Tuning an antibody Fv against a cyanobacterial S4 domain protein

The target was an RNA-binding S4 domain-containing protein from Cyanophyceae, possibly a single domain of it.

Target sequence: MGLCFPIFLEEKASDNMIKLDQFLKFVGIAPSGGQAKLMIIDGNVKVNGTVETRRGRKLQTTDTVTVDGRTFVVGDVI

Its binding site spanned helices and loops rich in lysine and arginine. The binder was an antibody Fv, made of heavy (VH) and light (VL) variable domains.

Starting design: VH: QVQLQESGPGLVKPSQTLSLTCSFSGFSLSTPGSGVGWIRQPSGKGLEWLAHIYHDDLKDYNPSLKSRLTISKDTSKNQVSLKITSVTAADTAVYFCARLNGESESFDSWGQGTLVTVSS VL: DIQMTQSTSSLSASVGDRVTITCRASQSIDDELNWYQQKPGKAVKLLIYWASKLQSGVPSRFSGSGSGTDYTLTISSLQQEDFATYFCQQSWDDPWTFGQGTKLEIK

Predicted structure:
């Protein structure tokens, strides 16, 4: 049995996006926002395999973040 | 030396689309972390952030205006464009473009601004 | 939206004075605060980013401080060319928002 559900597109979902520096705090990699920002600016963080230096980069649930040799899928941890 | 210059129509009639172009030199949108943003200032009023676009085509829009805004870039021409649909007198302002430093999230070099008047 | 409030809209001072301009955010913004200078008919100029970092080419008489919700811009010895309107701006959350400005006038 399959039900067709209406698909709702929400263009206003940007408020639900986590920024890269906030993400590093959330997963416990950075103890503070200041330390998260420094890690990112210094080039120690990758998003989708590419070094990311924008501390306010908004992350999608399908994005990956690599730092300290660990890789996180954003949607798996938030 | 970083320089940005806005160009626009000067006068636009209500309900039309306002098109603005930012031409810049001294930096490239091929550089990681670089971007260009648009800010406006109605006469005698404060500054309002509209949108910005980064080197990798990531875009952020002011949510209250997002349905009327389109930002785009042409990296080879060193240009960024902004369109605002369905303009009203409330869209009368000086429009600035500015270089966005993606690391600091600051507008570190600004154009002189261009006045756009929406005739009522 | 994060509201940025500059409680003083206009401030008068003399050349050589120490001037302090304040800015309050409606929620904590974790030092994601910039200060800009605007003179009529001129391009806006970035002074301070990250609440306290001096932008390249900006005179050292300008400094920024504060944390959380409360931030200040200080001009340690006011010069004739410092007549302008000063805006704070937060980049913590969308939309990026500016304070309404503080106009600095010379007595």
């Amino acid at each position: 049995m399959g039900l067709c559900f209406p698909i709702f597109l929400e263009e206003k979902a940007s408020d639900n996006m986590i920024k890269l520096d906030q993400f590093l705090k959330f997963v416990g990699i950075a103890p503070s926002g200041g330390q998260a920002k420094l890690m990112i600016i210094d080039g120690n963080v990758k998003v989708n395999g590419t070094v990311e230096t924008r501390r306010g980069r908004k992350l999608q649930t399908t994005d990956t973040v690599t730092v300290d040799g660990r890789t996180f899928v954003v949607g798996d941890v938030i | 030396q970083v320089q940005l210059q806005e160009s626009g129509p000067g006068l636009v009639k209500p309900s039309q689309t306002l098109s603005l172009t930012c031409s810049f030199s001294g930096f490239s949108l091929s550089t990681p972390g670089s971007g260009v943003g648009w800010i406006r200032q109605p006469s005698g009023k404060g500054l309002e952030w509209l949108a910005h676009i980064y080197h990798d085509d990531l875009k952020d829009y002011n949510p209250s205006l997002k349905s009327r805004l389109t930002i785009s870039k042409d990296t080879s021409k060193n240009q960024v464009s902004l369109k605002i649909t369905s303009v009203t007198a409330a869209d009368t302002a000086v429009y600035f473009c500015a270089r966005l430093n993606g690391e600091s999230e600051s507008f570190d070099s600004w154009g002189q601004g261009t006045l756009v008047t929406v005739s009522s | 939206d994060i509201q940025m409030t500059q409680s003083t809209s206009s401030l008068s001072a003399s050349v050589g004075d120490r001037v302090t301009i304040t800015c309050r955010a409606s929620q904590s913004i974790d030092d994601e605060l910039n200060w800009y200078q605007q003179k009529p008919g001129k391009a806006v100029k970035l002074l301070i980013y990250w609440a306290s970092k001096l932008q390249s080419g900006v005179p050292s008489r300008f400094s920024g401080s504060g944390s959380g919700t409360d931030y200040t811009l200080t001009i340690s010895s006011l010069q004739q060319e410092d007549f302008a309107t000063y805006f704070c701006q937060q980049s913590w959350d969308d939309p990026w928002t500016f304070g309404q400005g503080t106009k600095l006038e010379i007595k």

Numbering runs sequentially along each chain, not by an antibody scheme. Binder residues carry a VH or VL label, and unlabelled residues belong to the target. The site included helical Asp21, Lys37 and Ile41, loop residue Lys19, and a loop stretch from Thr53 to Lys58. All structures and binding effects here were predicted by a model, and experiments might show otherwise. Each mutant was made from, and compared with, the incumbent, the best design up to that point.

The first mutant combined VH D56S and VL S91G. VH Asp56, in CDR-H2, had formed a salt bridge with Arg54 while lying near the like-charged Glu52, and VL Ser91 had shared a backbone hydrogen bond with Lys19. The pair was predicted to impair binding severely. No reliable binding arrangement emerged, so blaming the lost acid is only a guess.

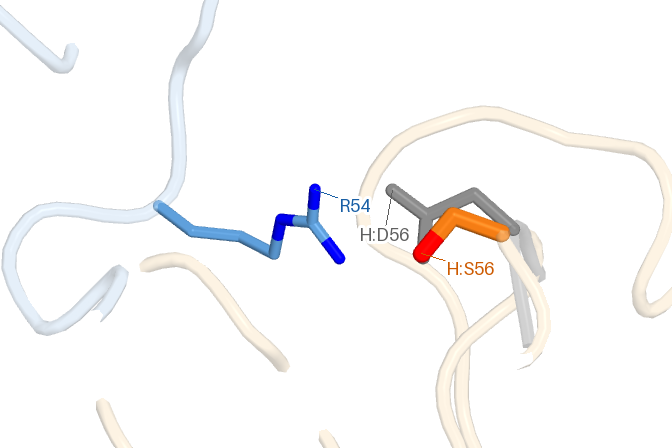
VH D56S near Arg54, overlaid on the earlier pose, with the old side chain gray, the new one orange and target residues blue. Here and below, any dashes link polar atoms that lie close in one sampled model; the text follows the consensus of the predictions, so the two can differ.

Next came VH H55W and VH L58E. The histidine had grazed Arg54, and the leucine had rested against Arg57. This mutant was computed to be unfavorable. The tryptophan packed against Arg54, but the glutamate left Arg57 and formed no salt bridge. Arginine offers a hydrocarbon stem as well as a charge, which may have suited leucine better.

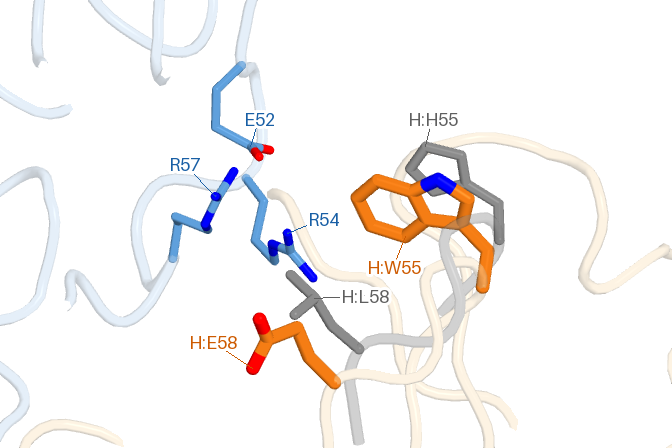
VH L58E and VH H55W with Glu52, Arg54 and Arg57.

VH E105R was paired with VL W50S. VH Glu105, in CDR-H3, had made salt bridges with Lys19 and Arg55, while VL Trp50 had lain against Lys37, Ile41 and Arg55. The combination was predicted to be highly damaging. The Fv could not be placed with confidence, plausibly because a positive charge now faced basic residues and a broad ring was gone.

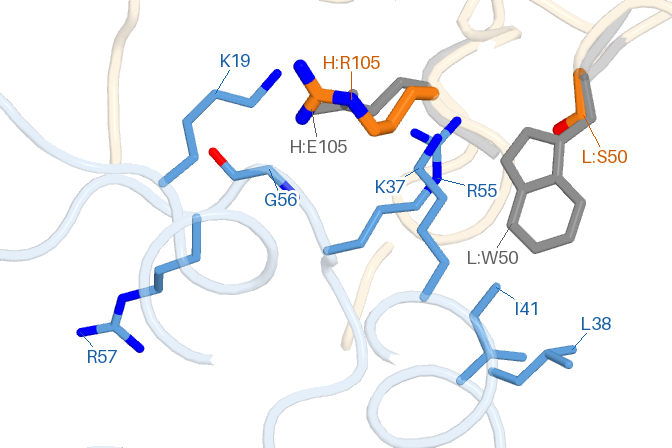
VH E105R and VL W50S overlaid on the earlier pose, near Lys19, Lys37, Ile41 and Arg55.

VH E105R was also tried with VL D94I, replacing the partner of Lys19 and Arg55 and an aspartate that had bridged to Lys58. This was computed to be strongly unfavorable, again without a dependable pose. The shared charge reversal was a natural suspect, though it was never tested alone.

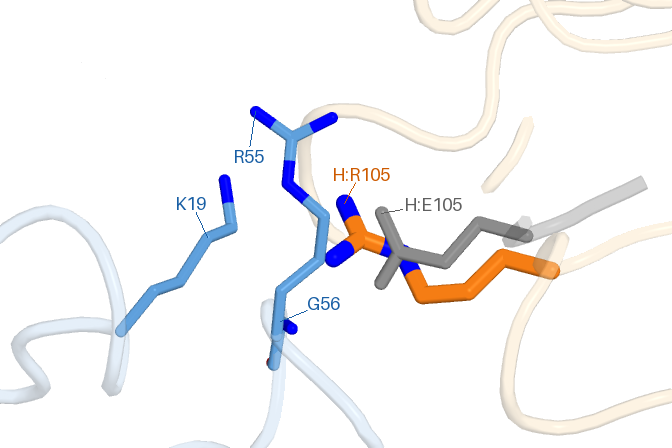
VH E105R with Lys19, Arg55 and Gly56.

Another mutant carried VH G33R and VH D56P. The glycine had only brushed Arg54, with which the aspartate had paired. These replacements were predicted to be tolerated, leaving binding about level, and the incumbent stayed. The Fv sat differently, with the new arginine against Lys19 and Lys58 despite their charge, and the proline making no lasting contact. The new pose may have compensated for the missing salt bridge.

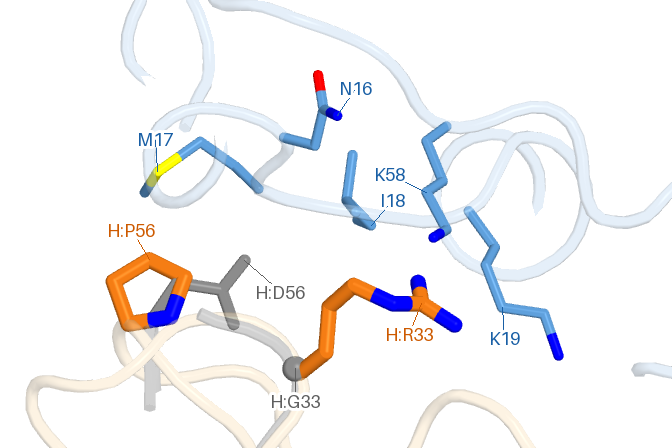
VH G33R and VH D56P near Lys19 and Lys58, with the earlier binder overlaid on the new pose.

VH E103Y arrived with VL D30I. VH Glu103 had contacted Ile41, hydrogen-bonded to Thr53 and shared a backbone hydrogen bond with Arg55. VL Asp30 had held Lys37 through a salt bridge and a backbone hydrogen bond. Binding was predicted to be impaired. In a shifted pose, the tyrosine kept only Ile41 and the isoleucine merely skimmed the Lys37 region, suggesting that nonpolar bulk could not replace the polar links.

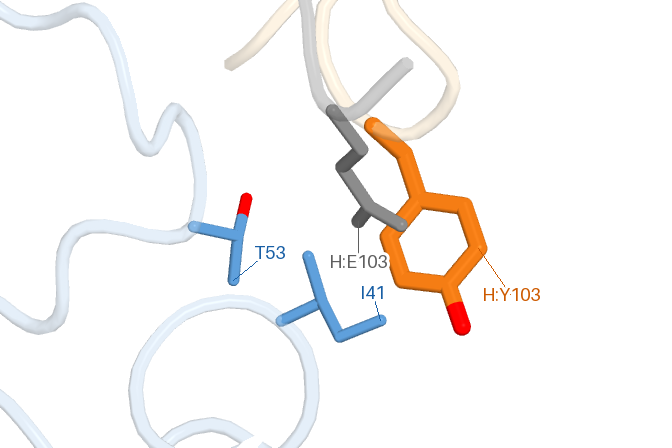
VH E103Y with Ile41 and Thr53.

In CDR-L3, VL W92F was combined with VL D94E. The tryptophan had leaned on Gln22 and shared a backbone hydrogen bond with Lys19, and the aspartate had paired with Lys58. Predicted to improve binding, this mutant became the incumbent. The pose shifted, VL Glu94 and VL Asp93 both bridged to Lys19, and VL Phe92 and VL Ser91 gained backbone hydrogen bonds with Arg55. VL Glu32 also moved away from Asp21. A smaller ring and a longer acid may together have let the loop settle better.

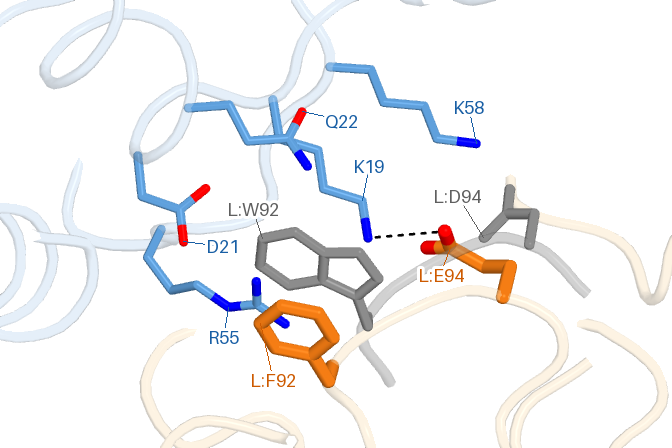
VL W92F and VL D94E with Lys19, Gln22, Arg55 and Lys58.

VH G102L and VL E32D followed. The glycine had lightly touched Arg54, while VL Glu32 had bridged both Lys37 and Arg55. The result was computed to be very unfavorable. The leucine packed against Arg54 and the aspartate kept both bridges, but the pose shifted, placing that acid near Asp21 and separating VL Asp93 from Lys19. Either the shorter reach or the loss of a flexible glycine could have been responsible.

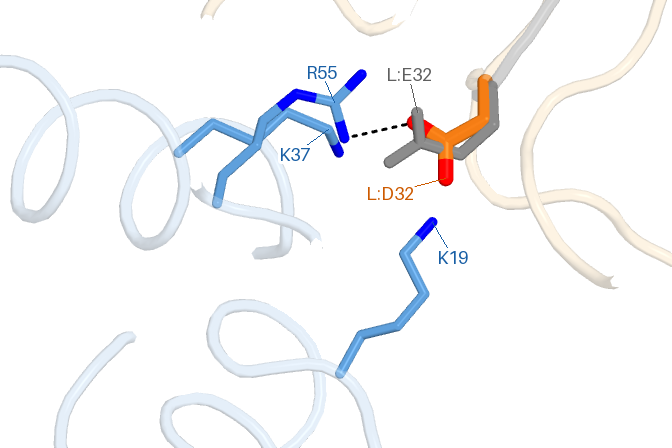
VL E32D with Lys19, Lys37 and Arg55, the earlier binder overlaid on the new pose.

VH D56G and VL D30N replaced two aspartates, the first bridged to Arg54 and the second linked to Lys37 by a backbone hydrogen bond. Together they were predicted to be severely damaging. The Fv adopted another pose, with the glycine disengaged and the asparagine scarcely reaching Ile41 and Arg55. Removing two acids probably weakened attraction to this basic surface.

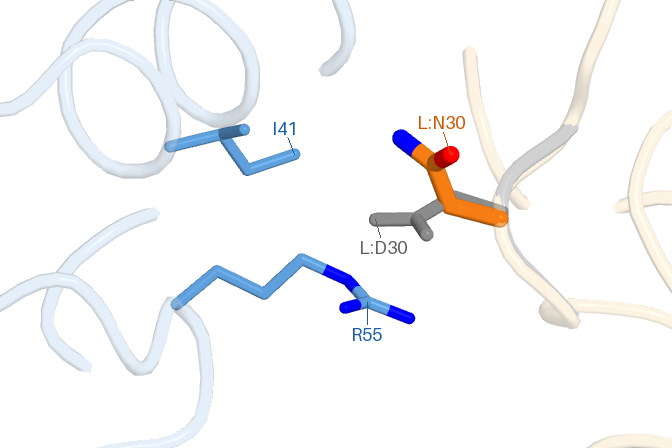
VL D30N with Ile41 and Arg55, the earlier binder overlaid on the new pose.

VH L58M and VL D30E changed the leucine lying against Arg57 and the aspartate linked to Lys37. The pair was predicted to be advantageous and was carried forward. The methionine preserved the Arg57 packing, the glutamate only grazed Gly33 and Gly34, and VL Trp50 regained contact with Lys37. Flexible methionine may have fitted better, but the contacts did not clearly explain the gain.

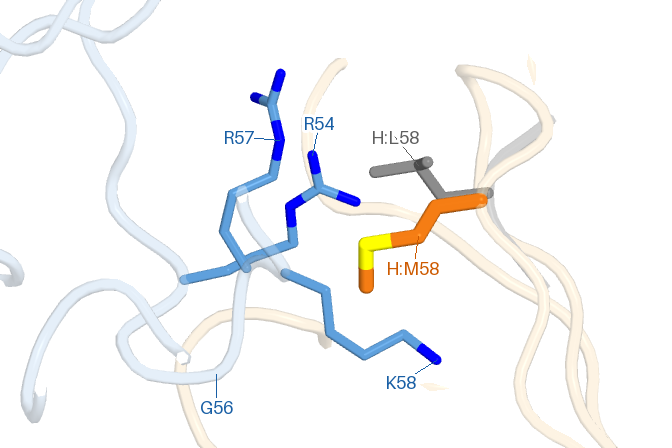
VH L58M with Arg54, Gly56, Arg57 and Lys58.

Then VH G102I was joined to VL E32Y. The glycine had been at the fringe of Arg54, and the glutamate had both packed against and bridged to Lys37 and Arg55. This mutant was predicted to impair binding greatly. The isoleucine reached Arg54, and the tyrosine retained the packing without the salt bridges. Lost charge pairing was a likely cost, although bulk at VH position 102 may also have mattered.

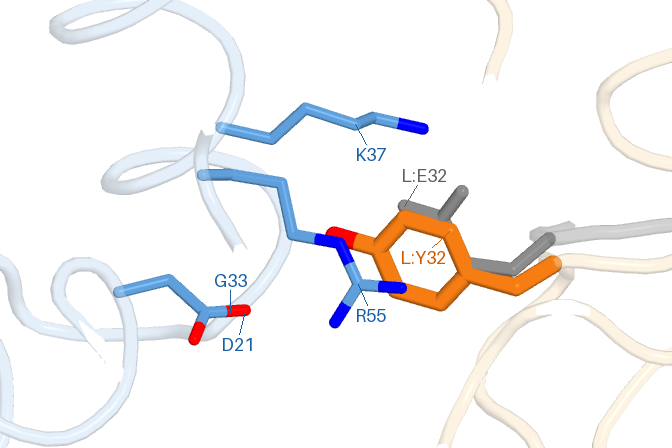
VL E32Y with Asp21, Gly33, Lys37 and Arg55.

VH D60S accompanied VL W50Y. The aspartate had bridged to Lys58, and the tryptophan had covered Lys37 and Ile41. These replacements were computed to be favorable, and both entered the incumbent. The serine hydrogen-bonded to Lys58, while the tyrosine lay against Lys37 and Arg55. Backbone hydrogen bonds with Arg55 passed from CDR-L3 to VH Glu103 and VH Ser104. Perhaps the smaller side chains let CDR-H3 seat more closely.

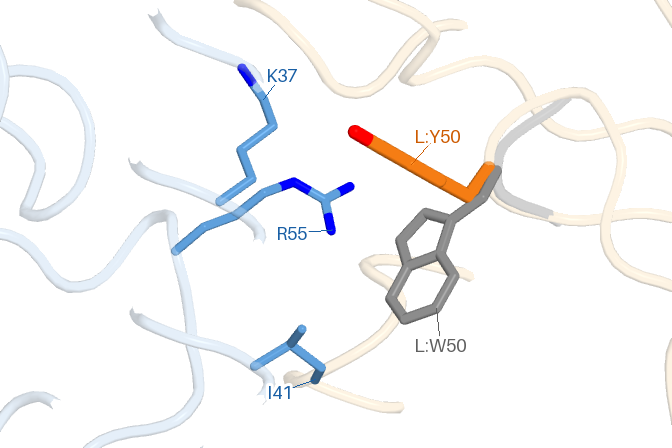
VL W50Y with Lys37, Ile41 and Arg55.

VH E103G was tested with VL E32D. VH Glu103 had touched Ile41 and Thr53, and VL Glu32 had lain along Lys37 and Arg55, bridging to both. The effect was predicted to be very damaging. The glycine kept only a backbone hydrogen bond with Arg55, and the aspartate kept its bridges but lost its packing. Both shortenings gave up surface contact, which suggested that charge pairing alone was insufficient.

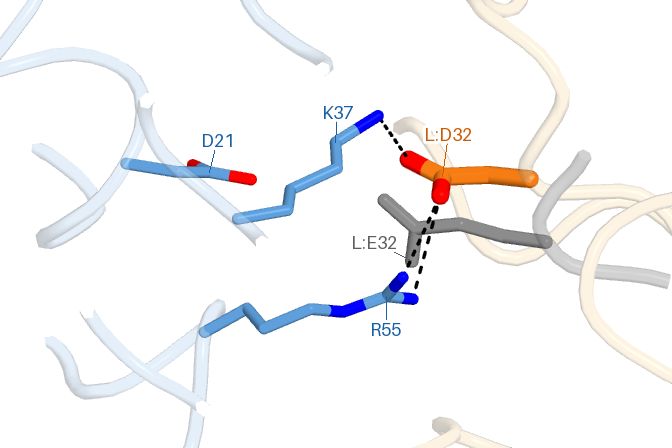
VL E32D with Asp21, Lys37 and Arg55.

VH M58Q and VL E32F replaced the methionine resting on Arg57 and Lys58 and the glutamate paired with Lys37 and Arg55. The mutant was computed to be unfavorable. The glutamine left Arg57 but hydrogen-bonded to the Lys58 backbone, the phenylalanine packed without salt bridges, and the Arg55 backbone bonds returned to CDR-L3. The losses apparently outweighed any relief of repulsion from Asp21.

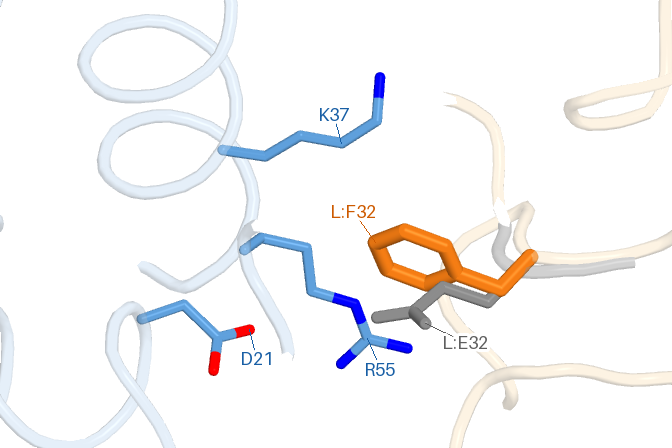
VL E32F with Asp21, Lys37 and Arg55.

VH S104G came with VL E30A. The serine had shared a backbone hydrogen bond with Arg55, and in this incumbent VL Glu30 had bridged to Lys37. Binding was predicted to be sharply impaired. The glycine preserved the backbone bond, but the alanine made no stable contact and VL Tyr50 slid off Lys37. A weaker hold on that lysine was a plausible cause, as was a floppier CDR-H3.

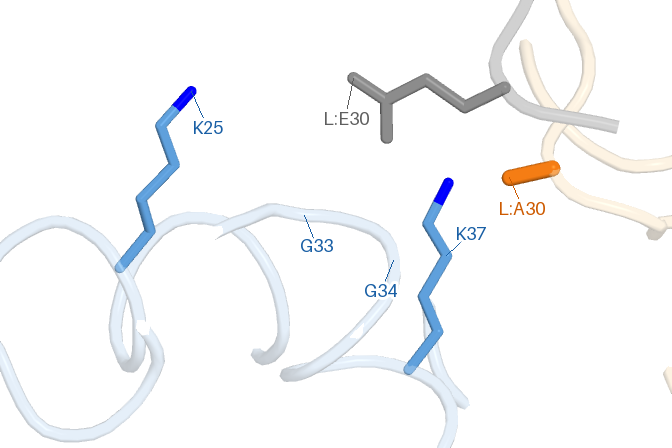
VL E30A with Lys25, Gly33, Gly34 and Lys37.

VH E103Y was combined with VL Y50L. The glutamate had rested on Ile41 and Thr53, and VL Tyr50 on Lys37 and Arg55. This pairing was computed to be strongly unfavorable. VH Tyr103 kept Ile41 and the backbone bond with Arg55 but lost Thr53, while the leucine hardly reached the target. A flat ring at VL position 50 probably supported the long basic side chains better than a branched one could.

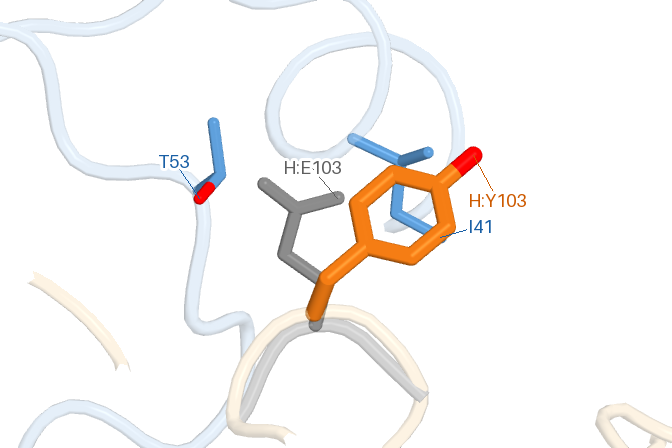
VH E103Y with Ile41 and Thr53.

The best design overall carried VH L58M and D60S with VL D30E, W50Y, W92F and D94E. Together these were predicted to improve binding greatly over the start, with a confidently modelled interface.

Final design: VH: QVQLQESGPGLVKPSQTLSLTCSFSGFSLSTPGSGVGWIRQPSGKGLEWLAHIYHDDMKSYNPSLKSRLTISKDTSKNQVSLKITSVTAADTAVYFCARLNGESESFDSWGQGTLVTVSS VL: DIQMTQSTSSLSASVGDRVTITCRASQSIEDELNWYQQKPGKAVKLLIYYASKLQSGVPSRFSGSGSGTDYTLTISSLQQEDFATYFCQQSFDEPWTFGQGTKLEIK

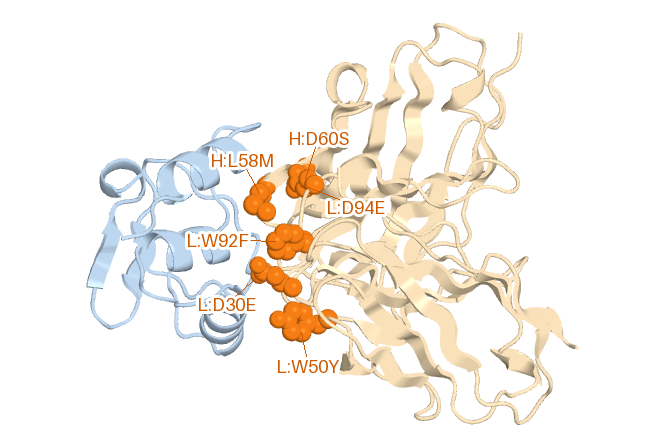
The whole final complex, with the target pale blue, the binder pale orange and side chains that differ from the start as orange spheres.

The predictions favored a binder that met this target's lysines and arginines with both negative charge and close packing, although paired replacements left individual contributions uncertain. Arg55 was the hub, held by VH Glu105, VL Glu32, VL Tyr50, VL Ser91 and backbone hydrogen bonds with CDR-H3. Lys37 paired with VL Glu30 and VL Glu32, while Arg54 met VH Tyr54 and VH Asp56. Lys58 ended up with VH Ser60 and VL Glu94, and Lys12 with VL Asp93.

The favored side chains were glutamates at VL 30, 32 and 94 and VH 103 and 105, aromatic rings at VL 50 and 92, and a flexible nonpolar residue at VH 58 against Arg57. Not every acid was needed, as serine served at VH 60. The predictions disfavored mutants that reversed the charge at VH 105, shortened or neutralized VL Glu32, removed the acid at VL 30 or the ring at VL 50, replaced VH Glu103, or put bulk in place of VH Gly102.